# A nanobody interface with a Bacillus phage tail assembly chaperone

## The starting complex

The starting design is a 123-residue nanobody (VHH) modelled against a helical surface of its target, a phage tail assembly chaperone from Bacillus.

Target sequence: MAVIKIDLERPVQQFELGGKVFEVGYDDESLKKYEKVYLKMKNAYEKYEKLGLSATEKQMQESENKMRDLVTELIELYFGKGSFEHVYEASGKSILNVQKVATFVIKTLNEKGAADLKDKANHYLKK

Starting nanobody: EVQLLESGGGEVQPGGSLRLSCAASGFTIGTNFVSWYRQAPGKQREWVSVITSSGSIAYAESVKGRFTISRDNAKNTLYLQMSSLRAEDTAVYYCAKHLGFVPLYNDDDLAYWGQGTLVTVKP

The predicted pose of the binder on its target:
Amino acid sequence: MAVIKIDLERPVQQFELGGKVFEVGYDDESLKKYEKVYLKMKNAYEKYEKLGLSATEKQMQESENKMRDLVTELIELYFGKGSFEHVYEASGKSILNVQKVATFVIKTLNEKGAADLKDKANHYLKK
Amino acid sequence: EVQLLESGGGEVQPGGSLRLSCAASGFTIGTNFVSWYRQAPGKQREWVSVITSSGSIAYAESVKGRFTISRDNAKNTLYLQMSSLRAEDTAVYYCAKHLGFVPLYNDDDLAYWGQGTLVTVKP
């Protein structure tokens, strides 16, 4: 009986930042963790948007601190526990640049997933 | 071709209920992040609710406890059950499909939108 080997790429994407390479997974378990942080960030972002003109300076600061904490959590979820300090330093000590790193990771994973699906479809359908 | 078609809007008295539907084609609702948004006249579009690919759900604070998002994977249809409706709920309601595995929390990754369905809550 012949054994047919199915050989698939592992669901990881590598990123280099500040001279260090990070592996970011998009396996099912990783995606579930990203969903949880996404939901937290969506709720926090919605709350920040509703502060409006009536917000006190303290309320605005508390909301910004919450968003900062969630970006930190997201970075460490992507790049691994303890990675925020490296990412922060490599980003020029700018939380705004760290947010751009997080956004870049998300966009890359989405594009990589689409490309992988297209490549696999071409492999199995074209010959 | 990805298409989203909302229905179920109409006029309703305050405190009333409506159920919105969003029929999807060209993709599977049950394996995607899909959302409801709304836009009141003269205002920016605002998020209402999301259901994730794993089935987790979140709501905007303004609708928590009054609106329920759900999906029927067999019919490939997204729903929004609205109750205790208020005048400020008057808007055109849209369903939307997020692009890719991991949505952006700032909504830059929304790829496909329906045409919308009007909900009017009389004053």

Numbering runs sequentially along each chain, without an antibody scheme. In CDR2, Thr52 and Ser54 hydrogen-bond to target Glu35, while Phe33 of CDR1 rests against target Glu35 and Tyr38. CDR3 lays a largely hydrophobic stretch, Phe101 to Tyr105, across the helices, and its Asp107 forms a salt bridge with target Lys42. Framework Trp47 leans on target Lys42 and Glu46.

Every structure and change in binding here comes from computation, not measurement. Each variant is built on and compared with the baseline, the best design so far.

## Binder Tyr105 and Ser54

Tyr105→Leu replaces a CDR3 ring that lies against target Tyr38 and Met41. The mutation is expected to reduce affinity. The model cannot place this variant reliably, but a shorter, branched side chain plausibly covers this surface less well than a flat ring.

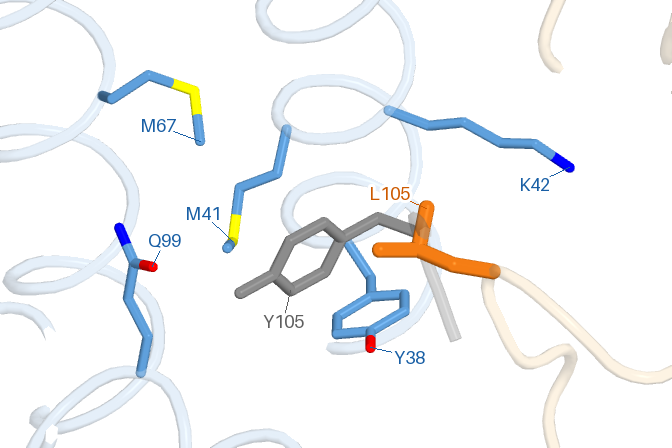
Tyr105→Leu near target Tyr38, Met41 and Gln99, with the old side chain gray, the new one orange and target residues blue. Here and below, any dashes link polar atoms that lie close in one sampled model; the text counts only contacts that most of the models share.

Ser54→Lys changes a CDR2 residue that hydrogen-bonds to target Glu35. The modelled interaction gets much weaker, and the binding geometry becomes uncertain. Although lysine complements glutamate in charge, it may be too long for a site where serine makes a close hydrogen bond.

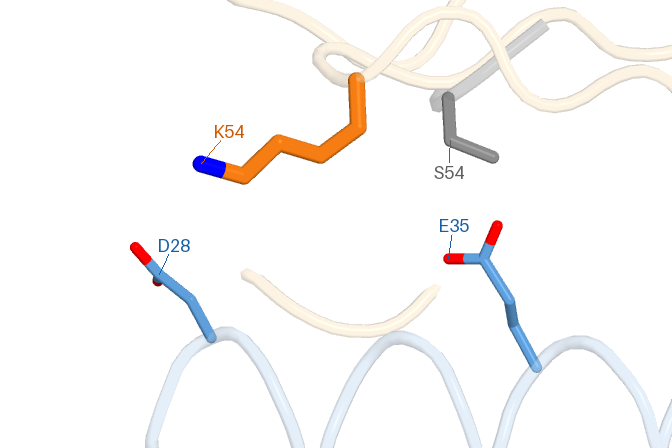
Ser54→Lys, with target Asp28 and Glu35.

Ser54→Ala removes the hydroxyl from that same partner of target Glu35. By the model, this variant is less likely to bind, and no dependable contacts emerge. Smallness alone seems insufficient: the hydroxyl probably matters, with lysine paying an extra penalty for bulk or charge.

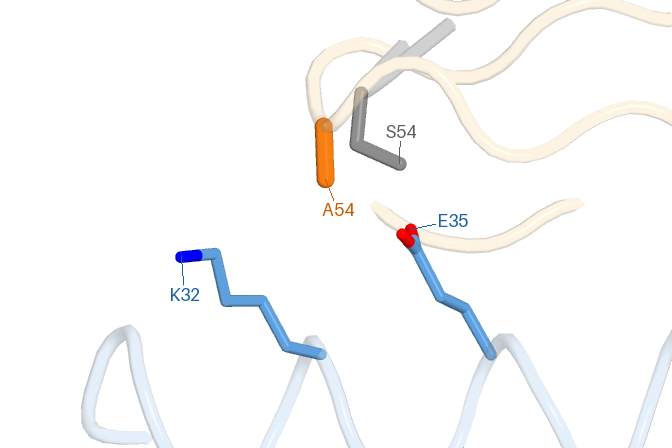
Ser54→Ala, with target Lys32 and Glu35.

Tyr105→Phe keeps the ring that meets target Tyr38 and Met41 but drops its hydroxyl. The mutation is predicted to be tolerated, with essentially no change, so the baseline retains tyrosine. Phenylalanine touches the same residues. Set beside leucine, this suggests that the aromatic ring does the work.

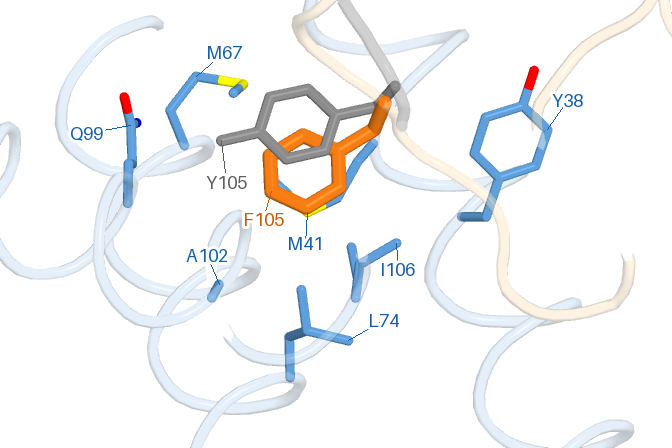
Tyr105→Phe among target Tyr38, Met41, Met67 and Gln99.

## CDR2 and the middle of CDR3

Thr52→Asn/Gly100→Thr alters both loops. Thr52 hydrogen-bonds to target Glu35 and lies against target Leu39, while Gly100 only grazes target Asn110. The pair is expected to reduce affinity sharply, and leaves the complex poorly defined. Asparagine may not reproduce threonine's fit, or CDR3 may need glycine's backbone freedom; the effects cannot be separated.

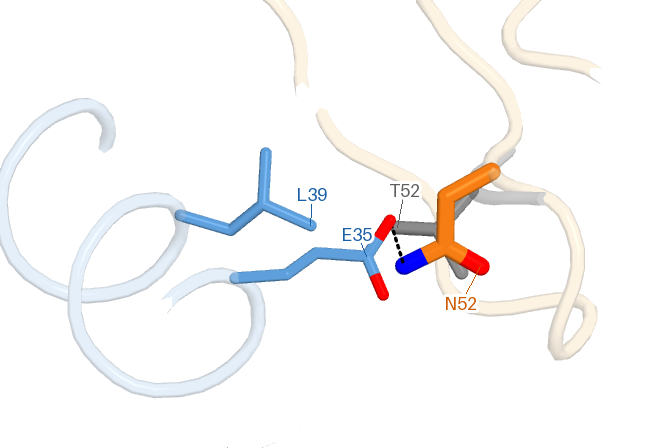
Thr52→Asn, with target Glu35 and Leu39.

Thr52→Ile/Pro103→His changes the same threonine along with a proline that sits against target Tyr38. This combination is predicted to be severely damaging, with no trustworthy placement. Isoleucine has no hydroxyl to offer target Glu35, and histidine gives up proline's constraint on the loop. Either or both could be responsible.

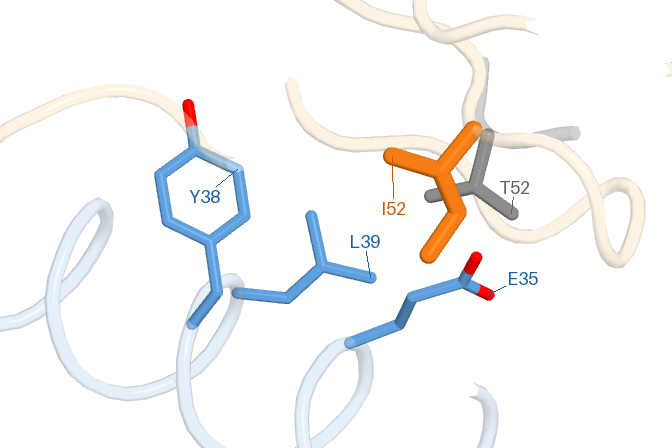
Thr52→Ile, with target Glu35, Tyr38 and Leu39.

Phe101→Pro replaces a residue that touches target Leu31 and Gly113 and hydrogen-bonds through its backbone to target Asn110. The model finds binding far less likely and settles on no clear arrangement. Proline removes the aromatic surface and the backbone NH, and probably distorts the loop beside target Asn110.

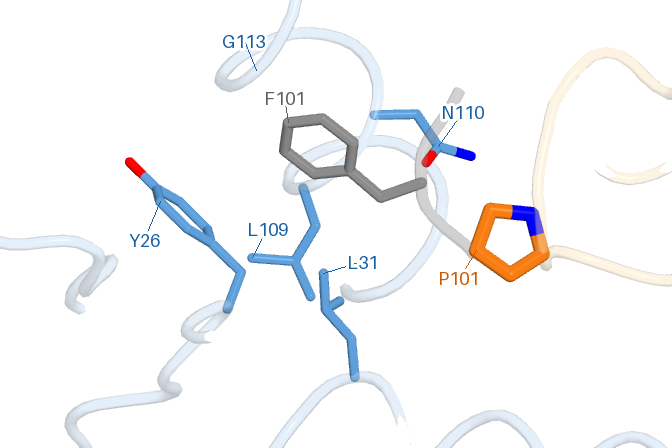
Phe101→Pro laid onto the baseline's pose, near target Leu31, Asn110 and Gly113.

Phe101→Thr puts a small polar side chain where the ring meets target Leu31 and Gly113. The modelled interaction weakens, though less than with proline. The new contacts are uncertain, but the comparison suggests that losing the ring is costly and constraining the backbone costs more still.

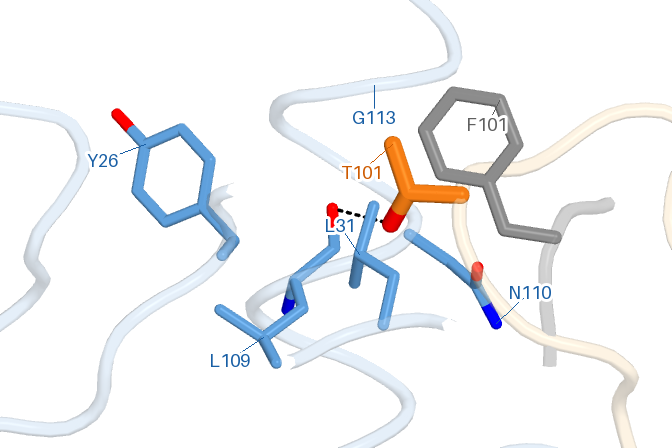
Phe101→Thr, with target Leu31, Leu109, Asn110 and Gly113.

Ser53→Asp/Leu104→Asp introduces carboxylates where Ser53 brushes target Glu35 and Leu104 nestles against target Thr103 and Ile106. A large reduction in affinity is expected, and the variant has no well-defined position. Asp53 may repel the glutamate, while Asp104 would bring charge onto a largely nonpolar patch. Neither is tested alone.

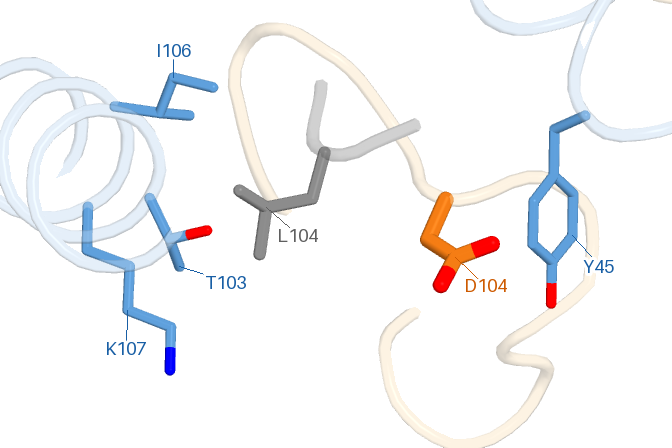
Leu104→Asp laid onto the baseline's pose, near target Thr103, Ile106 and Lys107.

## Binder positions 58, 33, 104 and 105

Ala58→Gly, still on the starting design, trims a CDR2 residue that lightly contacts target Leu39 and Asn43. It is predicted to be advantageous and becomes the baseline. Gly58 just skims target Leu39, while Tyr105 gains a backbone hydrogen bond to target Lys42. Local contacts do not explain the gain; added flexibility may let the nanobody settle differently.

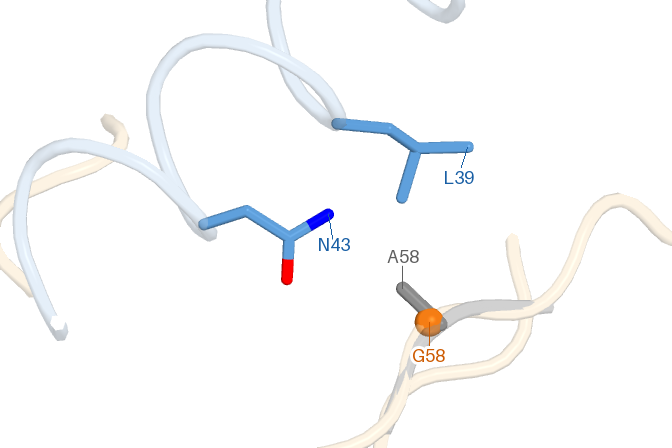
Ala58→Gly, with target Leu39 and Asn43.

Phe33→Tyr/Leu104→Phe adds a hydroxyl to the ring beside target Glu35 and Tyr38, and enlarges the residue on target Thr103 and Ile106. Binding is less likely, by the model, and neither mutation is kept. Tyr33 gains a hydrogen bond to target Glu35 and Phe104 also reaches target Lys107. However, baseline contacts disappear: Ser53's hydrogen bond to target Glu35, Asn106's packing against target Tyr45, and Asp107's unfavorable approach to target Glu46. Local gains may come at the expense of the wider fit.

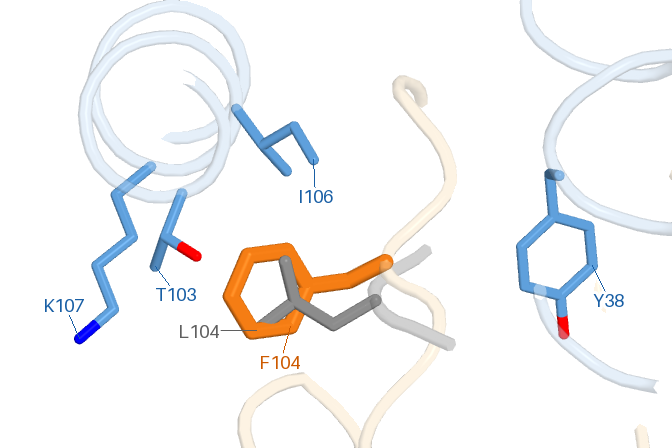
Leu104→Phe, with target Tyr38, Thr103, Ile106 and Lys107.

Leu104→Trp places a larger ring at the contact with target Thr103 and Ile106. The predicted damage is severe. The nanobody shifts and Trp104 meets target Met67 instead, while Phe101 leaves target Gly113 and Asn106 leaves target Tyr45. The indole appears too bulky for leucine's site.

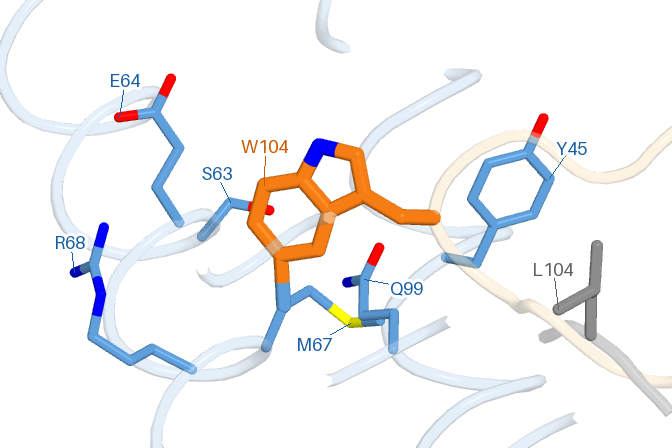
Leu104→Trp, with the old binder laid onto the new pose, near target Tyr45, Met67 and Gln99.

Tyr105→Asn replaces a residue that now touches target Tyr38, Met41 and Tyr45 and has a backbone hydrogen bond with target Lys42. The modelled interaction becomes far weaker, with no reliable geometry. A small polar amide probably replaces even less of the ring's packing than leucine does.

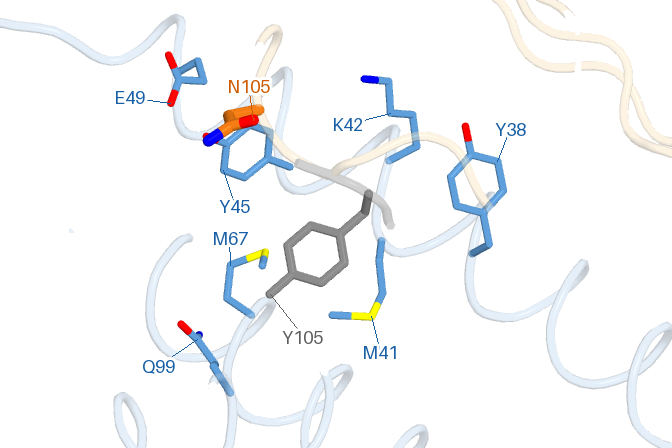
Tyr105→Asn laid onto the baseline's pose, near target Tyr38, Met41, Lys42 and Tyr45.

## Around target Leu31 and Glu35

Val102→Leu lengthens a CDR3 residue that contacts target Ile106 and hydrogen-bonds through its backbone to target Asn110. It is expected to enhance affinity and joins Gly58 in the baseline. Leu102 keeps that bond and now lies against target Leu31 and Leu109, suggesting that longer reach improves the hydrophobic fit. Phe101 also gains target Leu109, and Ser54 adds a backbone hydrogen bond to target Glu35. In exchange, Ser53 loses its bond to that glutamate, and Tyr105 its links to target Tyr38 and Lys42.

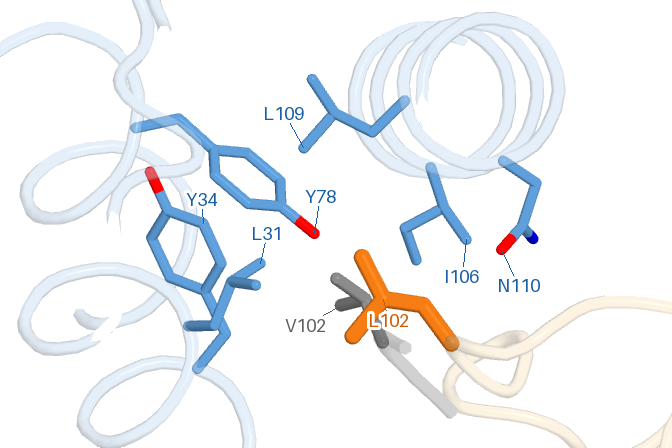
Val102→Leu among target Leu31, Ile106, Leu109 and Asn110.

Ser53→Arg/Leu99→Ile changes a serine now only glancing target Glu35 and a CDR3 leucine with no persistent target contact. By the model, the variant is more likely to bind, and both mutations are carried forward. Arg53 forms a salt bridge with target Glu35, Ser54 gains contact with target Lys32, and Ile99 has no consistent partner. The salt bridge is a plausible cause, but an indirect contribution from Ile99 cannot be excluded.

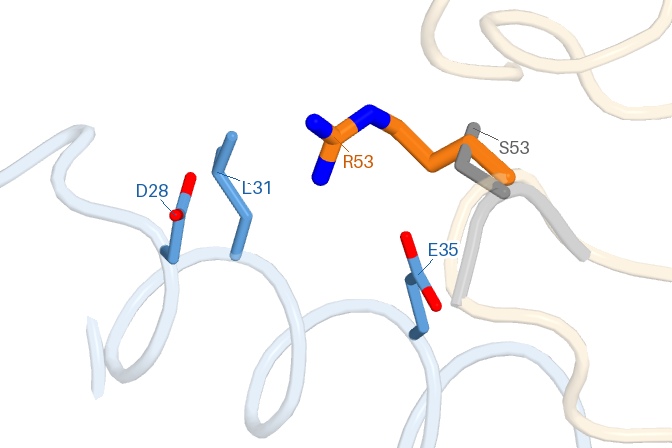
Ser53→Arg, with target Asp28, Leu31 and Glu35.

## The whole interface

The best design overall carries Ser53→Arg/Ala58→Gly/Leu99→Ile/Val102→Leu. Its modelled interaction is much stronger than that of the starting design, and the interface is predicted with moderate confidence.

Final nanobody: EVQLLESGGGEVQPGGSLRLSCAASGFTIGTNFVSWYRQAPGKQREWVSVITRSGSIGYAESVKGRFTISRDNAKNTLYLQMSSLRAEDTAVYYCAKHIGFLPLYNDDDLAYWGQGTLVTVKP

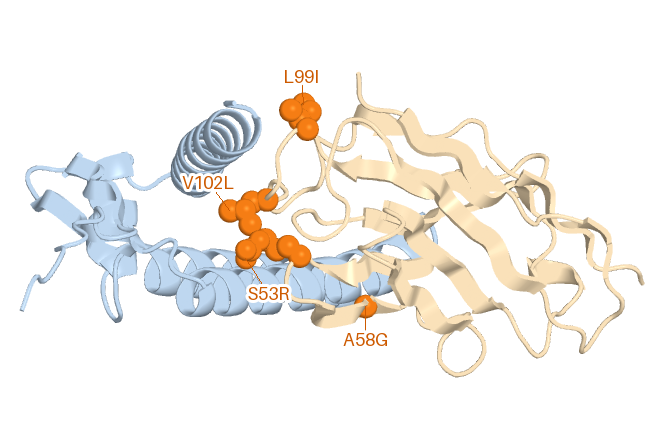
The final complex, with the target pale blue, the binder pale orange and side chains that differ from the start as orange spheres.

Around target Glu35, the predictions favor hydrogen-bond donors in CDR2: threonine at 52, serine at 54 and arginine at 53, the last tested only alongside Ile99. Positive charge needs careful placement, since lysine at 54 is strongly disfavored. Glycine is preferred to alanine at 58.

Along CDR3, they favor fitted hydrophobic side chains: phenylalanine at 101 and leucine at 102, with backbones bonded to target Asn110, leucine at 104 against target Thr103 and Ile106, and an aromatic ring at 105 against target Met41. Binder Phe33 and Pro103 stay on target Tyr38, and binder Trp47 and Asp107 on target Lys42, though none is tested alone.

The predictions argue against removing the hydroxyl at binder position 54, losing the rings at 101 or 105, and putting tryptophan at 104. On the evidence of paired mutations only, they also discourage acidic residues at 53 and 104 and the replacements tried for Thr52, Gly100 and Pro103.